# Side-chain chemistry at an antibody interface with a Lactobacillus DNA-packaging protein

A surface that mixes carboxylates with exposed nonpolar side chains makes conflicting demands on a binder, which must cover the greasy groups without stripping the charged ones of water and leaving them unpartnered. Such a site, on a DNA-packaging protein from Lactobacillus, was the target of an antibody Fv. All structures and binding changes described here were computed, and none was measured in the laboratory.

Target sequence: MSIDDLKTKVDDVALRRAQDFFKLPPGVDESIVKMDILAARRKIMGEVGEDLDSFYDDNPIFQAAVLLDAYTHYNNRDKDSTAMIFEHPAYKNDINALKDDYRVMLELYGPDVGNDDG

Starting Fv: VH: EVKLVESGGGLVKPGGSLKLSCAASGFSINSGLTSWVRQTPEKRLEWVVSINADGRTHYLDSVKGRFTVSRDNARNILYLQMTSLRSEDTAMYFCARRGLFKGPYGYISDVWGAGTSVTVSS VL: DVLMTQTPLSLPVSLGDQASISCRSSQTLQLSSGLSSLDWFLQKPGQSPKLLIYKISNRFSGVPDRFSGSGSGTDFTLKISRVEAEDLGVYYCFQQLLPPLTFGGGTKLEIK

Predicted structure:
Amino acid sequence: MSIDDLKTKVDDVALRRAQDFFKLPPGVDESIVKMDILAARRKIMGEVGEDLDSFYDDNPIFQAAVLLDAYTHYNNRDKDSTAMIFEHPAYKNDINALKDDYRVMLELYGPDVGNDDG
Amino acid sequence: EVKLVESGGGLVKPGGSLKLSCAASGFSINSGLTSWVRQTPEKRLEWVVSINADGRTHYLDSVKGRFTVSRDNARNILYLQMTSLRSEDTAMYFCARRGLFKGPYGYISDVWGAGTSVTVSS
Amino acid sequence: DVLMTQTPLSLPVSLGDQASISCRSSQTLQLSSGLSSLDWFLQKPGQSPKLLIYKISNRFSGVPDRFSGSGSGTDFTLKISRVEAEDLGVYYCFQQLLPPLTFGGGTKLEIK
């Protein structure tokens, strides 16, 4: 998926993965879960980098970080107070691993300046 | 159609120089990672040098300081200037475009020329 | 440098046989975030190399489904479920994650 696709589209595979992670029955809260996935992707990619299309494809650490962030927002949506959103140490480690690899790949390949008409 | 065409190979004596050209059509030479790959007479493949869209280069250690990659983006040509040539530089030299990330054909590309032969012999 | 070791160097087969080619890297081809990649090329006589498999297990456009790739870390395998005459040639594994980009030594698939 392109960076633009990751920011705007949640396919059935990603949705089912999130529903399984959240322990939700099929069909429950699908639009809310999709919204939380998209928000998590935008947050993480904004911190790591957006100049390498397909960098995040089949990346298990990116997938894990997205699920954790999306679940945190899903699970805390109805909090009645100013409850703090807690970050997991594993989430921080995942973001740092993504940043390290992104930097290495950006130096080697540079931004691909291809176009969208393909 | 997407195409790479190498030229400039030939017979040269040890210590000599040669400049190879790679003309690209159907895509911009500076749109991703473009490389020179050589194949020895023993059929071993070596990634000689690459240049990315930002102009950063990575050379095979054995050619560092002797070979220089450059490109003319206006003419859509990649060059390989070879100097201080040795017998072990004898090979078929391919120009190749191979990406891990998005390119003109979506997220994966594989474009190779037919190669140009370089022979370094007394 | 990442050394890519292929076995066997020569693989004689009969048409219709299964074939299996191994590639071992001297370093893991999985980066800190889990980014991983290993490619397979086929070079037929008189031709340039052609991509078969990218990112370990993905068939490139036009590649028959009798080709499959697998593996992780340092150990990778290319399998051909039923060898056809058009599959004969030299197979190379290739890594493009760690400069310098490196190929395996090649495996020649040939008729017994």

Numbering is sequential along each chain. Antibody residues are marked VH or VL, and unmarked residues belong to the target. Each candidate was built on, and compared with, the best design so far, called the template.

## CDR-H2, CDR-H3 and CDR-L1

The first candidate combined VH D54A in CDR-H2, where the aspartate lay against P111, with VH K102I in CDR-H3, where the lysine lay against D53. Engineered into the template, the pair was predicted to loosen binding. No reliable pose emerged, and neither replacement could be blamed alone.

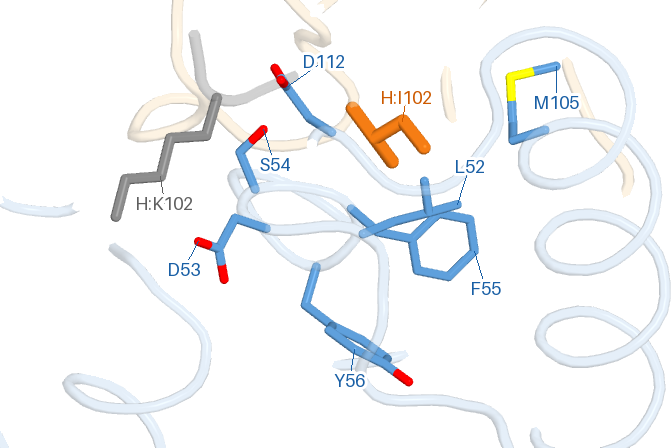
VH K102I overlaid on the earlier pose near D53, S54 and F55, with the old side chain gray, the new one orange and target residues blue. Dashes in these pictures mark polar contacts in a single prediction; the text counts only contacts that most of the models share.

VH D54E lengthened the acid beside P111, while VH F101L replaced a ring that touched L52, S54, F55, M105 and Y109. In short, binding was likely worse. The model could not place this variant with confidence, leaving the cause open.

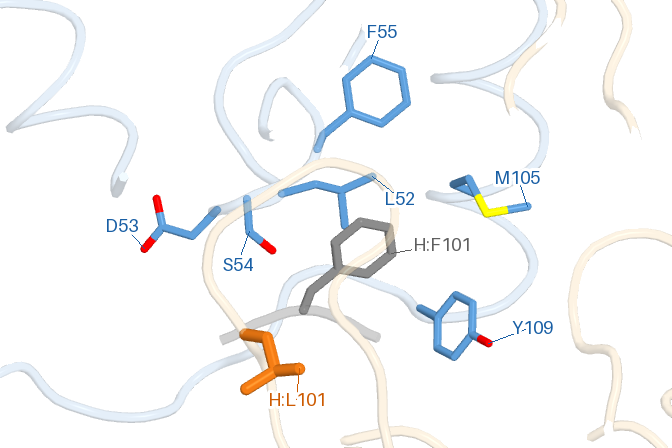
VH F101L overlaid on the earlier pose among L52, S54, F55, M105 and Y109.

Next came VH T57R, at a CDR-H2 position without steady target contact, and VL S32N in CDR-L1, where serine touched A97 and bonded to D101 through its backbone. Against the template, the prediction was far better, and both replacements were carried forward. In a shifted pose, VH R57 formed a salt bridge with D117, and VL N32 added a side-chain hydrogen bond to D101. VL L31 reached V104, while VL S33 gave up its side-chain bonds to N59 and D101. Both new residues offered donors to carboxylates, a plausible source of the gain, though their shares were not separated.

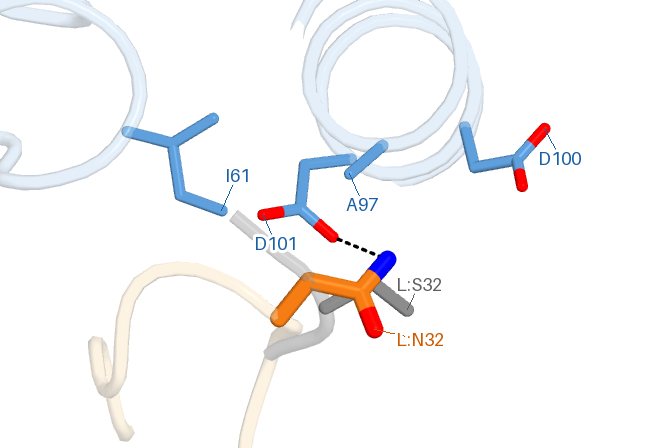
VL S32N beside A97, D100 and D101.

## Around the E107–Y109 helix end and the acidic tail

VH I51M and VH N52M altered neighbouring CDR-H2 residues, the former grazing D117 and the latter L108 and G110. The variant showed much poorer predicted binding and had no dependable pose. Such light contacts did not explain the loss, although long, flexible methionines may have disturbed the loop.

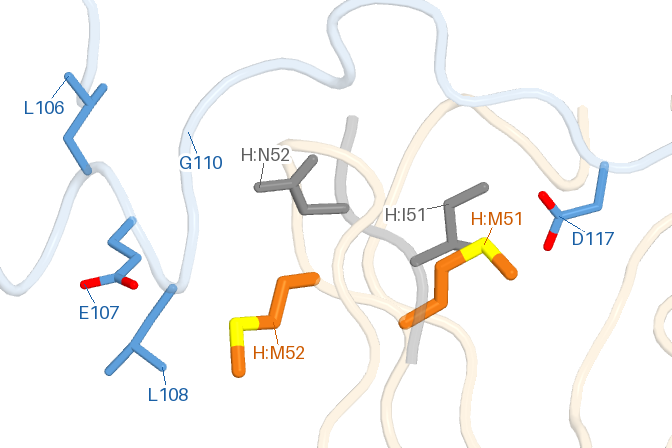
VH I51M and VH N52M near E107, L108, G110 and D117.

VH N52E changed the same asparagine, together with VL P99L in CDR-L3, where proline rested on E107 and L108. Computed binding went down sharply. VH E52 only brushed L108, VL L99 kept L108 but not E107, and VH R56 exchanged its E107 salt bridge for a bond to the G110 backbone. An added carboxylate may have been unwelcome near this acidic surface, but it was not tested alone.

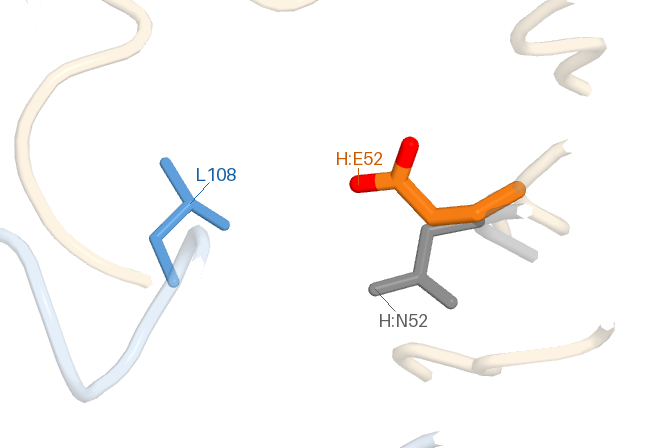
VH N52E near L108, with the old binder laid onto the new pose.

VH L33I changed a CDR-H1 leucine lying on Y109, and VH R57N replaced the arginine paired with D117. In the template, these replacements were predicted to loosen binding greatly, and no trustworthy pose was found. Branching nearer the backbone may have spoiled the fit against Y109, with the lost charge another possible contributor.

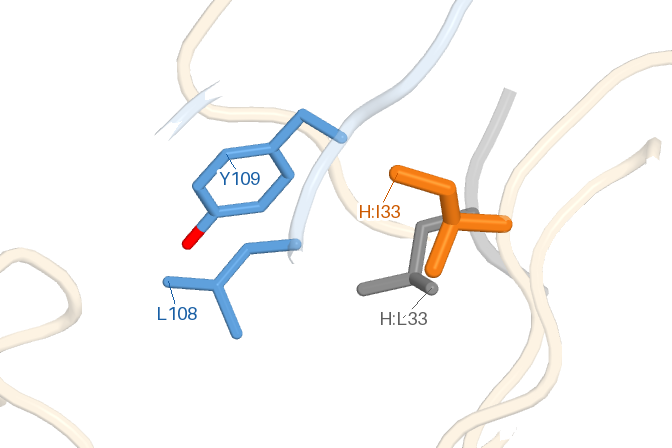
VH L33I beside L108 and Y109.

VH G55A added a methyl group to a glycine that skimmed N115, and VL P99I replaced the proline on E107 and L108. The likely result was no change, so the template stayed. VH A55 made no steady contact, and VL I99 retained L108. Proline thus seemed dispensable, casting more suspicion on VH N52E in the earlier pair, although leucine and isoleucine need not fit alike.

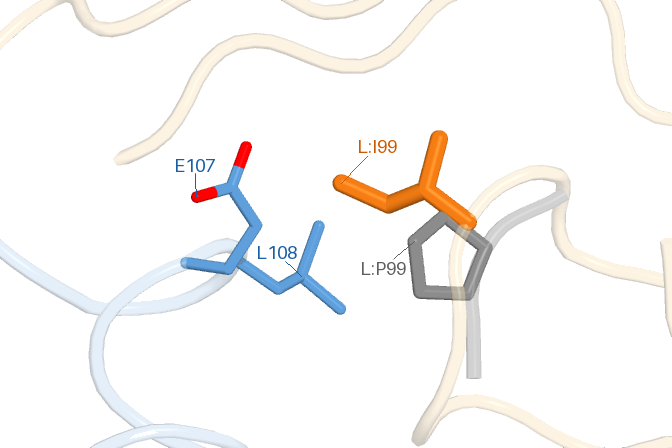
VL P99I beside E107 and L108.

Tyrosines entered through VH F101Y and VL L31Y. The phenylalanine had touched D53, S54, M105 and Y109, and the leucine D101, V104 and M105. Relative to the template, the prediction was far worse, with no credible pose. Either replacement could have crowded the surface around M105 or buried an unpartnered hydroxyl.

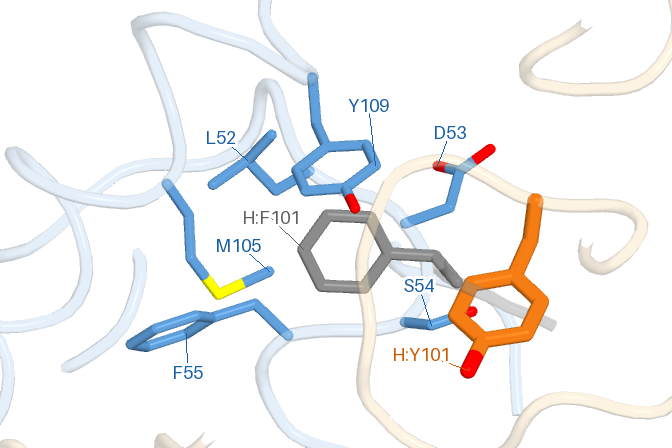
VH F101Y among D53, S54, F55, M105 and Y109.

VH R57L replaced the partner of D117, while VH R98E reversed a CDR-H3 charge that had no steady target contact. This variant showed far poorer modelled binding. VH L57 scarcely reached D117, VH E98 remained out of contact, and VH F101 left S54. The lost salt bridge could have mattered, but so could a charge reversal at the base of the loop.

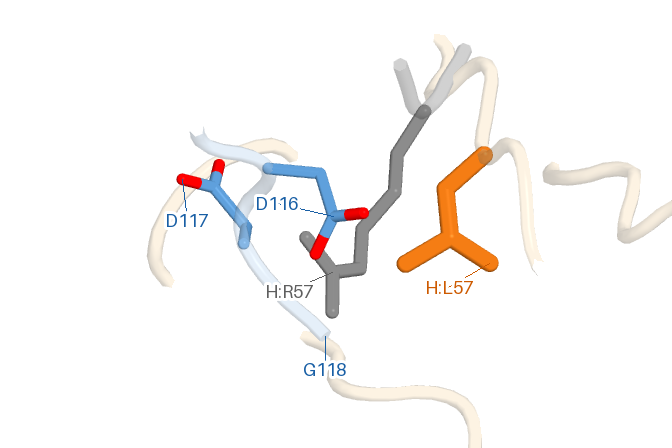
VH R57L near D116, D117 and G118.

VH R56Y alone replaced the CDR-H2 arginine that lay along E107 and formed a salt bridge with it. Predicted binding went down. The tyrosine packed against E107 and L108, but the pose shifted, VL L31 left V104, and VL N32 lost its side-chain bond to D101. Aromatic packing apparently could not substitute for the charge pair.

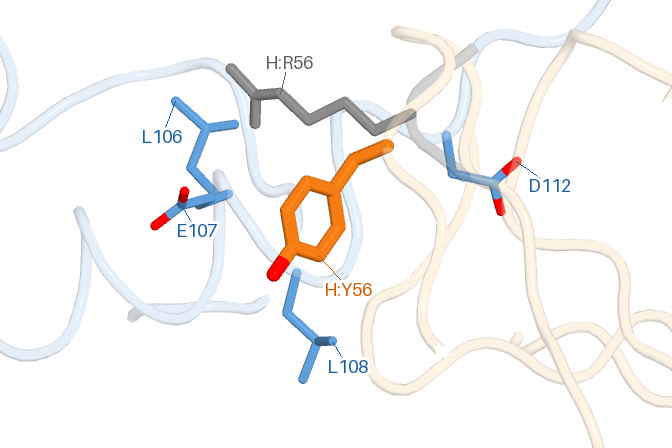
VH R56Y beside L106, E107 and L108.

## The light-chain loops and the P111 edge

VH D54E, beside P111, was now paired with VL L98F, at a CDR-L3 leucine that just reached V104. Engineered into the template, the pair was predicted to preserve binding, and it was not adopted. VH E54 still touched P111 and VL F98 settled on V104, while VH F101 and VH K102 lost contact with S54. These changes may have offset one another.

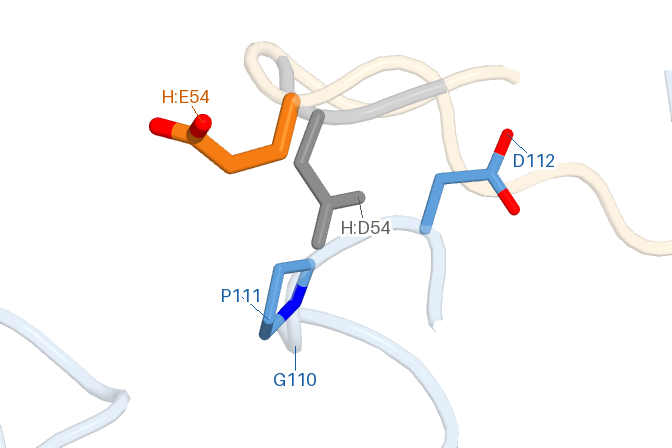
VH D54E near G110, P111 and D112, with the old binder laid onto the new pose.

VL L101V shortened a CDR-L3 leucine that rested against L108. The verdict was that binding was likely much worse, and the complex could not be modelled confidently. Valine, shorter and branched nearer the backbone, may have left a gap at L108 or disturbed the loop's own packing.

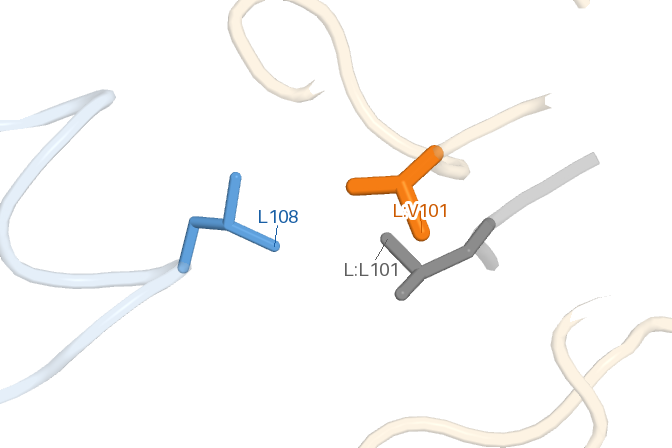
VL L101V beside L108.

VL S33Y replaced a CDR-L1 serine whose backbone was hydrogen-bonded to D101. Compared with the template, it was predicted to be far worse, again without a reliable pose. Since tyrosine has the same backbone groups, its bulk was the likelier problem, perhaps keeping the loop from approaching D101.

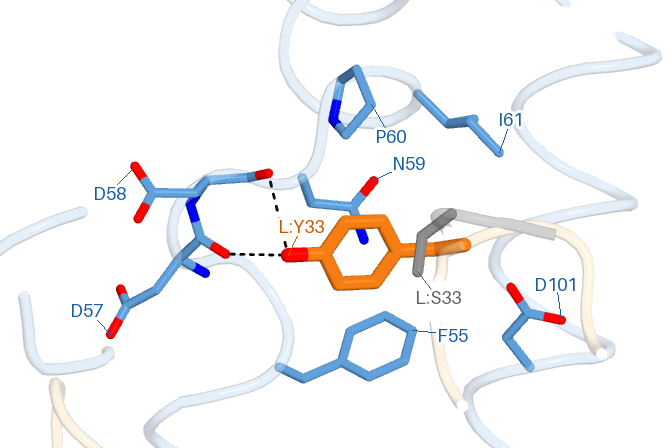
VL S33Y near F55, N59, P60, I61 and D101.

VH D54E, at the P111 contact, was then combined with VL N32S, which reverted the asparagine that touched A97 and bonded to D101. The variant showed much poorer computed binding. VH E54 kept P111, but VL S32 held only the backbone bond to D101. The pose shifted, VL S33 regained its side-chain bond to D101, and VL L31 left V104. Because VH D54E had been tolerated alongside VL L98F, the missing asparagine was the more probable cause.

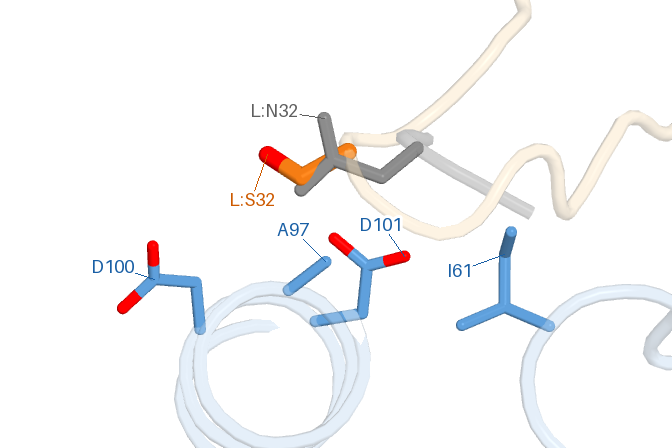
VL N32S beside A97, D100 and D101.

## The heavy-chain loops along F55, M105 and Y109

VH K102I replaced the lysine, whose backbone bonded to S54 in this template, and VH I108E changed a CDR-H3 residue without steady target contact. Predicted binding went up, and both entered the template. VH I102 packed against S54, VH F101 drew away from it, and VH E108 stayed off the target. Nonpolar packing or an indirect effect on loop shape could have been responsible. Since VH K102I had fared worse with VH D54A in the starting design, any benefit seemed to depend on context.

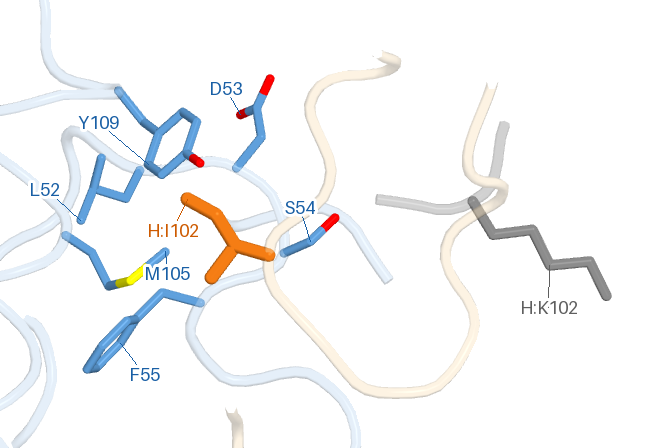
VH K102I near S54, F55, M105 and Y109, with the old binder laid onto the new pose.

VH F101L was tried alone, on a template in which the phenylalanine only grazed S54. Introduced here, it was predicted to tighten binding and was carried forward. The leucine packed on M105 and Y109, and its backbone bonded to Y109, although VL Q96 lost its backbone bond to Y109 and both VH H58 and VL L101 left L108. The smaller residue probably suited the altered loop. Its earlier poor showing, with VH D54E, had come when the ring was still well engaged.

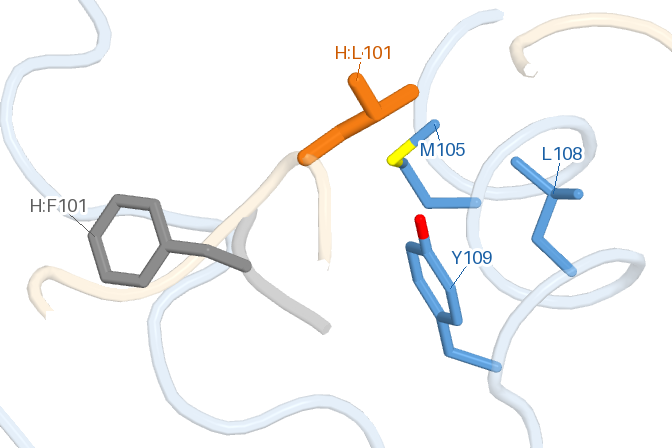
VH F101L beside M105, L108 and Y109, with the old binder laid onto the new pose.

VH D54A replaced an aspartate now brushing Y109, and VH R57T reverted an arginine now lying against D116. In brief, binding was likely unchanged, and the template was retained. VH A54 touched P111, VH T57 skimmed G118, and VH H58 and VL L101 returned to L108. The arginine, no longer paired with D117, may have been dispensable here, or the recovered packing may have compensated.

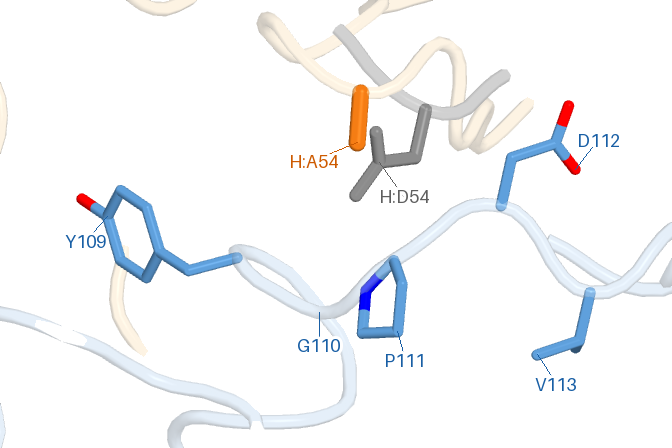
VH D54A near Y109, G110, P111 and D112.

## What the target favors in a binder

The best design carried VH T57R, VH F101L, VH K102I, VH I108E and VL S32N. It had a confidently modelled interface, in which VH I102 lay on F55, M105 and Y109, and was predicted to bind far better than the starting Fv.

Best design: VH: EVKLVESGGGLVKPGGSLKLSCAASGFSINSGLTSWVRQTPEKRLEWVVSINADGRRHYLDSVKGRFTVSRDNARNILYLQMTSLRSEDTAMYFCARRGLLIGPYGYESDVWGAGTSVTVSS VL: DVLMTQTPLSLPVSLGDQASISCRSSQTLQLNSGLSSLDWFLQKPGQSPKLLIYKISNRFSGVPDRFSGSGSGTDFTLKISRVEAEDLGVYYCFQQLLPPLTFGGGTKLEIK

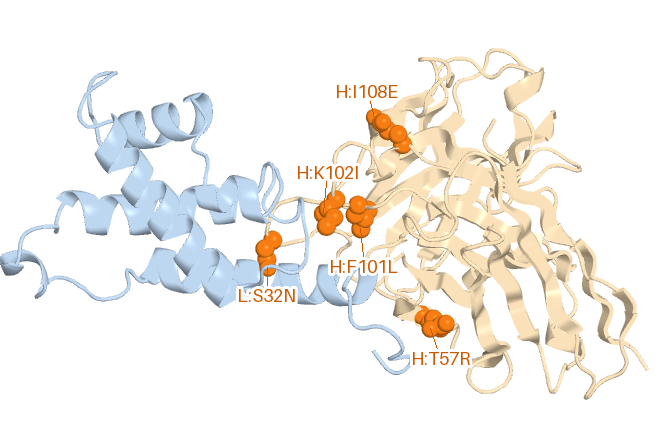
The whole final complex, with the target pale blue, the binder pale orange and side chains that differ from the start as orange spheres.

The predictions favored aliphatic cover for the helical patch of V104, M105, L108 and Y109. Leucines at VL 31, VL 35, VL 97, VH 100 and VH 101 supplied it, with isoleucine at VH 102, though the choices at VH 101 and VH 102 depended on their surroundings. The neighbouring acids were best met by polar partners: arginine at VH 56 for E107, and asparagine at VL 32 for D101, with a small serine at VL 33. Evidence for arginine at VH 57 was weaker, and VH 54, VH 55, VL 98 and VL 99 tolerated some change.

The predictions argued most directly against tyrosine at VL 33 or VH 56 and valine at VL 101. Evidence from pairs also discouraged replacing VH N52, VH L33 or VH R98, and placing tyrosines at both VH 101 and VL 31.